# Tuning a nanobody against a thioesterase-family protein

A proline interrupts a strand near the N terminus of the target, a thioesterase superfamily protein from Sphingomonadales (possibly one domain of it). Its ring lies at the heart of the site, which also takes in a helix and neighboring strands. None of these binders was made or assayed; structures and outcomes alike were computed.

Target sequence: MKDFSLPLTATAESIDELGHVNNAVWVQWIQQVATGHWDAVAPESHKQAYIWVVVRHEIDYLRALGPGETVIARTWVADKPQGARFDRFMEFTGQDGKVHVRARTVWALLDKASGRPLRVTDAIVAPFAE

Starting nanobody: QVQLVESGGGLVQAGGSLRLSCAASGYVSNILSYGWFRQAPGKEREGVAAMSANIDLRLYADSVKGRFTISRDKGKNTVYLQMDSLKPEDTATYYCAAVERTSSGRLVLHWGQGTQVTVSS

A model of the two together, with the target as the first chain:
């Protein structure tokens, strides 16, 4: 499935001294949802052969999130990879429909055994498109 | 409209187990995901577990990993939270939540009324 969503709420440990979700926590959520998607859709042979590493996060912090407030994470991947790289997009929206955080994450595909970059093939992309 | 009803709460001794249920009814065909949340007296609501309705993606709060399991009935209208190795700090009102995609494309979060879990030492 190319596009899916999950509800998330800050824990007390996620709140900084300003009373809002710490900016680093948004990165943790981005990575947890992305790796969860891979783990849920990828064949076991792919999980044994490949790893993904983050090359770049581009994150817009548009609205603060307070303790006990809930957002819906929505994520999808780009239509096509570029070489060894594959973009993932994520938006976190509040119950009023407004976007709190928007992100683009560039993932790179590596061969698990050698650590070398690998081209993202159609076979690797296919589980994300289903 | 989507309605969510939790059940299965109660009093249990530390180390024990409970299984919470959340029955979804109404227009359930556009539910994308479910979550379990909890709120102890004097504290803010916090997420416990979440799962996609469509793929096997599940997320857990660190405090419950390895002890709690979120799951669904194959009939697709009931979500469960299996709670093992319960601790007094798990005492809270537990809420089921569901994310619906409306016909306009908006994402709406629905909440149940909650069920009390009390873990005695």
């Amino acid at each position: 499935m190319k596009d899916f969503s999950l509800p998330l709420t800050a824990t007390a440990e996620s709140i900084d001294e300003l009373g809002h979700v710490n900016n680093a926590v948004w990165v943790q959520w981005i990575q947890q949802v992305a790796t969860g998607h891979w783990d849920a859709v990828a064949p076991e042979s792919h999980k044994q052969a490949y790893i993904w590493v983050v090359v770049r996060h581009e994150i817009d912090y548009l609205r603060a999130l307070g303790p006990g407030e809930t957002v819906i994470a929505r994520t999808w991947v780009a239509d096509k990879p570029q070489g060894a790289r594959f973009d993932r997009f994520m938006e976190f929206t509040g119950q009023d429909g407004k976007v709190h955080v928007r992100a683009r994450t560039v993932w790179a595909l590596l061969d698990k055994a050698s650590g070398r970059p690998l081209r993202v093939t159609d076979a690797i992309v296919a589980p994300f498109a289903e | 409209q989507v309605q969510l009803v939790e059940s299965g709460g109660g009093l249990v001794q530390a180390g024990g187990s409970l299984r919470l249920s959340c029955a979804a009814s109404g227009y359930v065909s556009n539910i994308l995901s479910y979550g379990w949340f909890r709120q102890a007296p004097g504290k803010e609501r916090e997420g416990v577990a979440a799962m996609s309705a469509n793929i096997d993606l599940r997320l857990y709060a660190d405090s419950v990993k390895g002890r709690f399991t979120i799951s669904r009935d194959k009939g697709k209208n009931t979500v469960y939270l299996q709670m093992d190795s319960l601790k007094p700090e798990d005492t809270a009102t537990y809420y089921c939540a569901a994310v619906e995609r409306t016909s306009s494309g908006r994402l709406v979060l629905h909440w149940g009324q909650g069920t009390q879990v009390t873990v005695s030492s």

Numbering runs sequentially along each chain, with no antibody scheme. The nanobody initially covered that proline, target P7, with F37, A50 and V99. Its CDR2 lay against target F4, L6 and the helix, while CDR3 reached target T70 and I72. Every mutation was made in the nanobody, on the best design so far, called the parent.

## Step 1: N54F/L57I

In CDR2, N54 touched target M1, and L57 rested against target F4, L6, G36 and H37. N54F/L57I was predicted to bind worse and was dropped. F54 found no lasting partner, I57 lost L6, and nanobody I55 lost target A40. A new hydrogen bond from nanobody R106 to the backbone of target Q95 apparently could not offset the thinner packing.

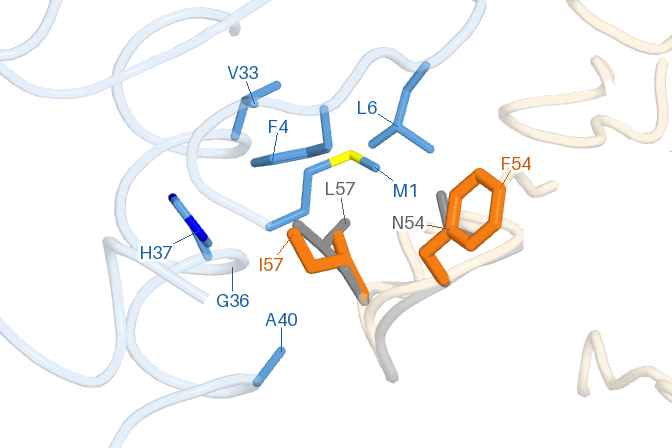
N54F/L57I near target M1, F4, L6 and H37, with old side chains gray, new ones orange and target residues blue. Only one of the repeated predictions is pictured each time, with dashes for its possible hydrogen bonds; the text counts only contacts that most of the models share.

## Step 2: L57N/V99I

L57N put a polar amide at the contact with target F4, L6 and the helix, while V99I enlarged a CDR3 residue touching target P7 and I72. The pair was predicted to destabilize the complex severely and was discarded. No reliable binding arrangement emerged. Burying an amide among nonpolar groups is costly, but crowding at position 99 could also have contributed.

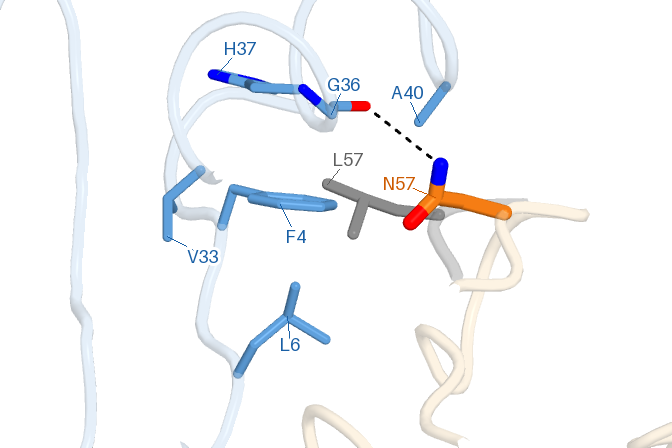
L57N beside target F4, L6, G36 and H37.

## Step 3: Y34F

Y34F removed the hydroxyl from a CDR1 tyrosine that only grazed target P7. Predicted binding was about the same, so the parent stayed. F34 grazed P7 too, suggesting that the hydroxyl added little.

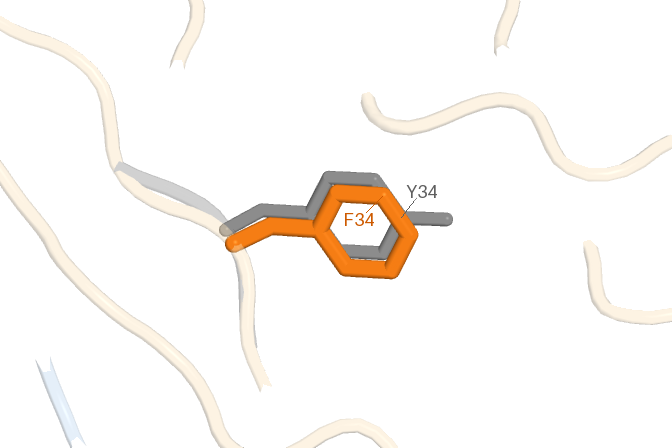
Y34F, with no target residue near enough to be drawn.

## Step 4: Y34L/G35S

Y34L/G35S altered adjacent CDR1 residues, both in marginal contact with target P7. The variant underperformed in silico and was set aside. L34 lost its hold on the target, while S35 still brushed P7. Losing the aromatic ring or replacing the glycine may have disturbed the loop's support.

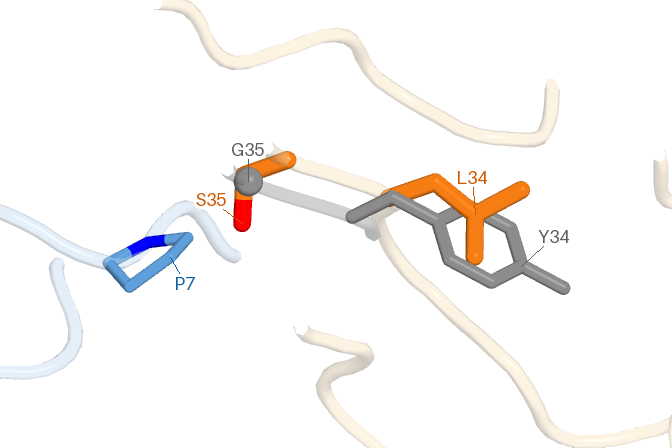
Y34L/G35S near target P7.

## Step 5: L32K

L32K placed a charge on a CDR1 residue that lightly touched target S5. It was predicted to stabilize the complex and became the parent. K32 touched S5 just as lightly, so its contacts did not explain the gain. Lysine may simply suit a position at the rim better than leucine.

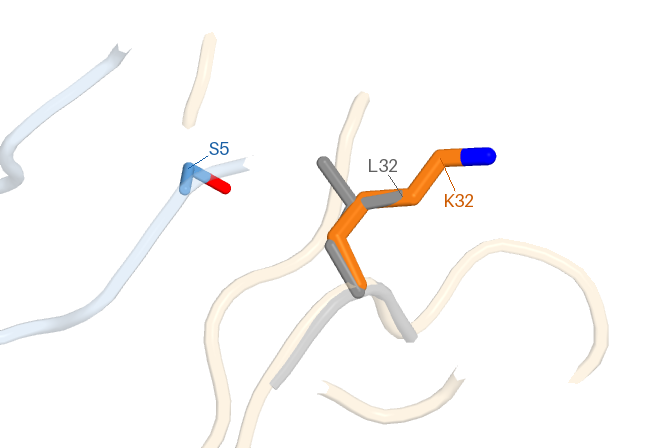
L32K next to target S5.

## Step 6: I55L

I55L moved the branch point of a CDR2 side chain lying against target F4, A40 and V41. The mutant was predicted to bind worse and was not kept. L55 retained F4 and V41, but the A40 contact passed to nanobody L57. Since the two residues are equal in size, shape probably mattered, with branching near the backbone fitting better.

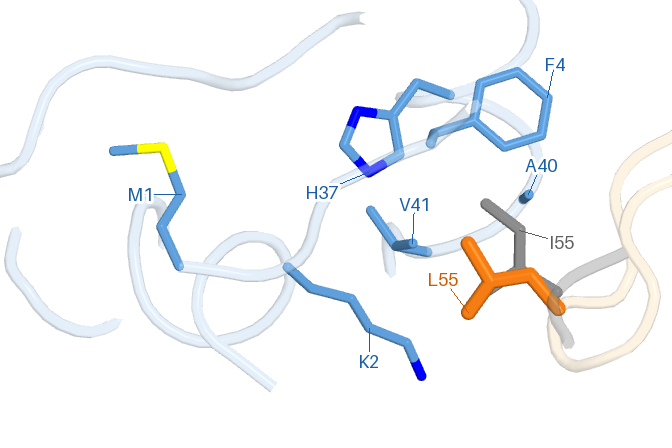
I55L among target F4, H37, A40 and V41.

## Step 7: V99L

V99L lengthened the CDR3 side chain seated on target P7 and I72. It underperformed badly in silico, leaving the parent in place. L99 kept I72 but traded P7 for target S5, and nanobody L109 met P7 instead. Nanobody F37 lost target T70, L107 lost target R74, and R101 lost its salt bridge to target D3. Such widespread changes suggested that the longer side chain had shifted a snug interface.

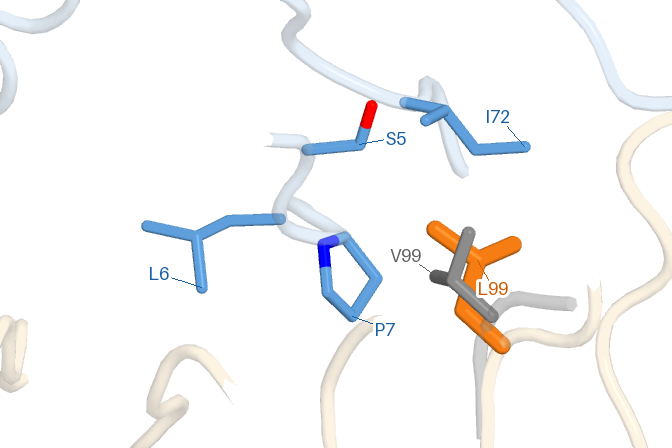
V99L near target S5, P7 and I72.

## Step 8: L107Y/V108W

L107Y/V108W brought aromatic rings into CDR3, where L107 lay against target I72 and R74 and V108 skimmed I72. The pair was predicted to destabilize the complex and was rejected. Y107 kept both partners and added target S5, whereas W108 made no stable contact. Nanobody R101 even lost its close approach to the like-charged R74. These contacts did not readily account for the decline.

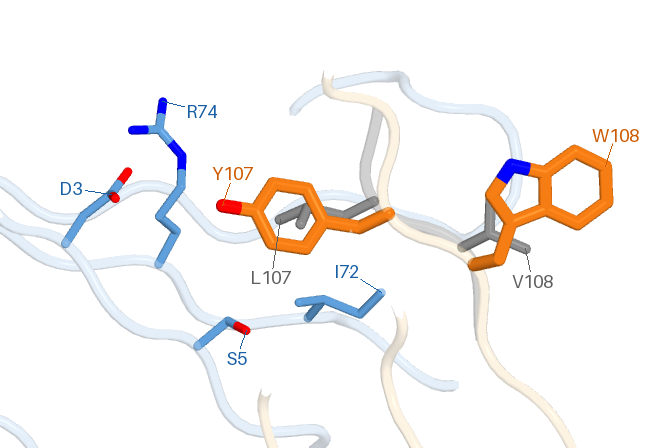
L107Y/V108W near target S5, I72 and R74.

## Step 9: S33T/L57M

S33 in CDR1 hydrogen-bonded to the backbone of target S5 and touched target L6, while L57 contacted target F4, L6, G36 and H37. S33T/L57M was predicted to bind far worse and went no further.

T33 preserved the hydrogen bond and added packing against S5, but M57 gave up L6 and H37 while reaching target A40. Nanobody F37, A50 and I55 lost target T70, P7 and F4, respectively, although L109 gained P7. Either the added methyl group or the longer methionine could have unseated the nanobody.

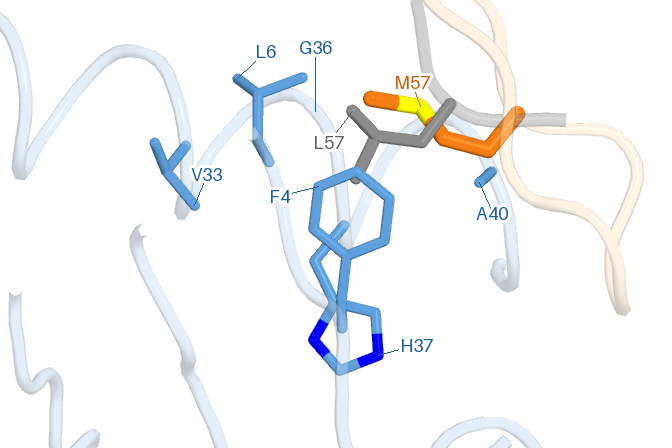
L57M beside target F4, L6, G36, H37 and A40.

## Step 10: A53L/I55V

A53L/I55V enlarged a CDR2 residue with no regular target partner and shortened the one touching target F4, A40 and V41. This design outperformed the parent in silico and replaced it.

L53 still lacked a partner, and V55 exchanged A40 for target H37. Nanobody S52 now met target L6, and N54 formed a hydrogen bond to the backbone of target D3. Valine keeps isoleucine's early branch with less bulk, which may have let the loop settle closer, though an indirect effect of L53 remained possible.

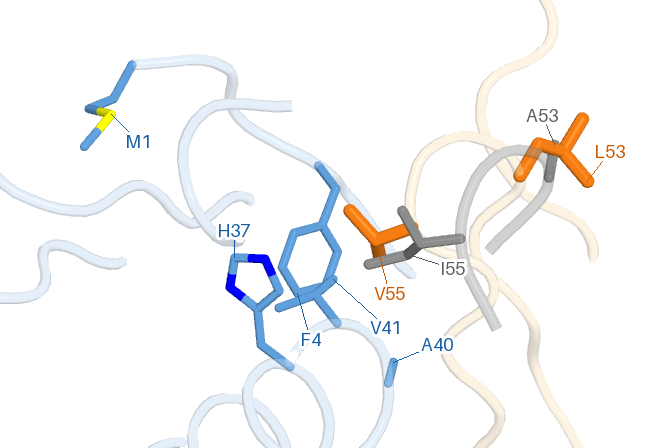
A53L/I55V near target F4, H37, A40 and V41.

## Step 11: D56Y/R101Y

D56 in CDR2 brushed target A40, while R101 in CDR3 formed a salt bridge with target D3 and sat near the positive target R74. With D56Y/R101Y, predicted binding weakened, and the parent was retained. Y56 merely brushed A40, and Y101 only grazed R74. Losing the salt bridge may have outweighed any relief from repulsion, although neither mutation was tried alone.

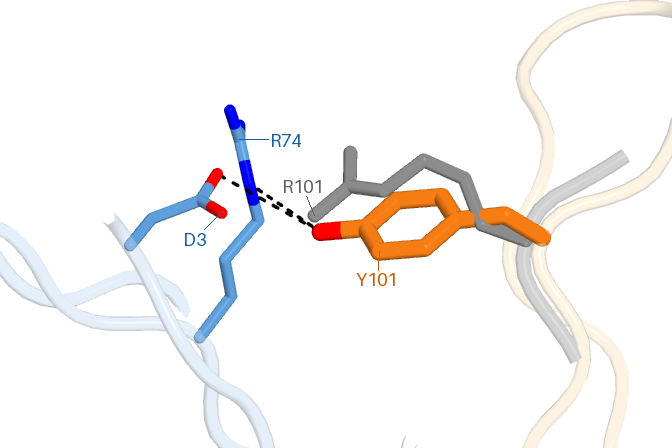
R101Y near target D3 and R74.

## Step 12: Y34F/S52F

Y34F/S52F combined hydroxyl removal at the edge of target P7 with a large ring in place of CDR2's S52, which touched target F4 and L6. The variant underperformed by a wide margin in silico and was abandoned. The complex could not be modelled with confidence. Because Y34F had been harmless earlier, the likelier cause was F52 crowding a space suited to serine.

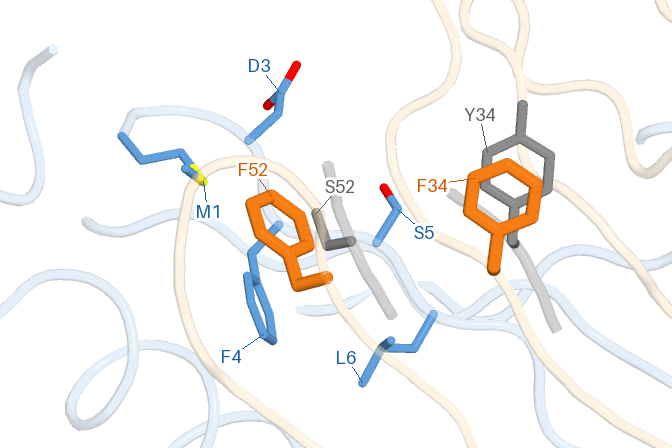
Y34F/S52F with target D3, F4, S5 and L6.

## Step 13: L57I

L57I was tried alone, at a position that now contacted target F4, G36 and H37. Predicted stability hardly moved, and the parent stood. I57 kept those partners and added target L6 and V33, so wider contact did not guarantee a gain. The result hinted that N54F had caused the loss in step 1, though that parent was different.

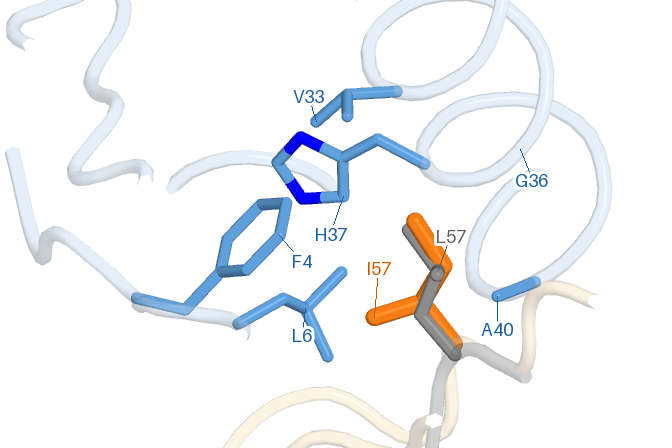
L57I among target F4, L6, V33, G36 and H37.

## Step 14: Y34F

Y34F was repeated on the current parent, where the tyrosine still skimmed target P7. It performed about equally in silico and was not adopted. The light P7 contact persisted, and this neutral result strengthened the case against S52F in step 12.

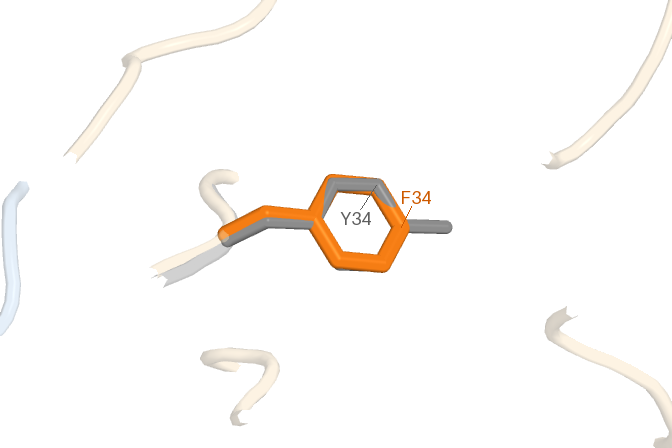
Y34F, with no target residue within drawing range.

## Step 15: D56P/L57I

D56P/L57I changed CDR2 neighbors: D56, which just reached target A40, and L57, which lay against target F4, G36 and H37. The pair was predicted to bind better and was carried forward.

P56 nestled against target A40 and V41. I57 contacted target F4, L6, V33 and G36, while nanobody S52 lost L6. As L57I alone had been neutral on this parent, the gain pointed to proline, at least alongside I57. Its ring probably suited the nonpolar helix surface better than a carboxylate and may have stiffened the loop.

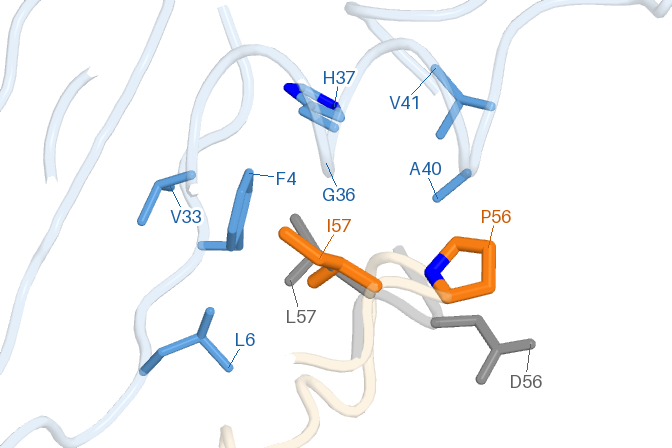
D56P/L57I against target F4, L6, V33, G36, A40 and V41.

## What the target wants from a binder

The best design came from step 15 and carried L32K/A53L/I55V/D56P/L57I. It was predicted to bind far better than the starting nanobody, with a confidently modelled interface.

Final nanobody: QVQLVESGGGLVQAGGSLRLSCAASGYVSNIKSYGWFRQAPGKEREGVAAMSLNVPIRLYADSVKGRFTISRDKGKNTVYLQMDSLKPEDTATYYCAAVERTSSGRLVLHWGQGTQVTVSS

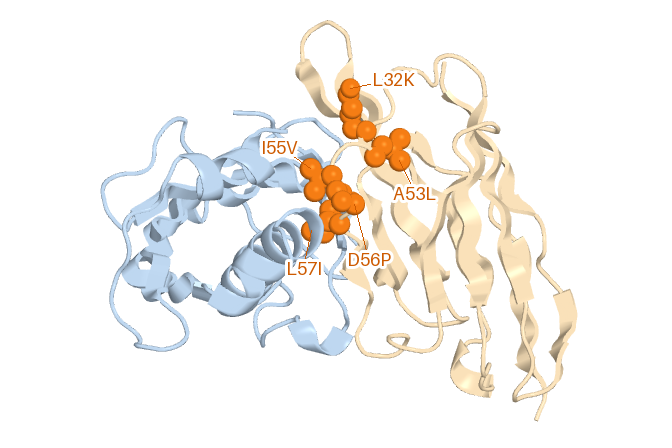
The whole final complex, with the target pale blue, the nanobody pale orange and side chains that differ from the start shown as orange spheres.

The predictions favor compact nonpolar side chains against target F4, L6 and the helix: valine at nanobody position 55, proline at 56, and isoleucine or leucine at 57. Around target P7, T70 and I72, they favor retaining the nonpolar surface of nanobody F37, A50, V99, L107 and L109, with valine clearly preferred to leucine at 99.

Polar contacts complete the modelled interface. Nanobody S33 and N54 hydrogen-bond to the backbone of target S5 and D3, and R101 pairs with the D3 side chain. At the rim, lysine is favored at nanobody position 32, and either tyrosine or phenylalanine serves at 34.

The predictions argue against extra bulk at nanobody positions 52 and 99 and against leucine at 55. Asparagine or methionine at 57 and new aromatic rings at 54, 56, 101, 107 or 108 also warrant caution, although each was tried only alongside another mutation.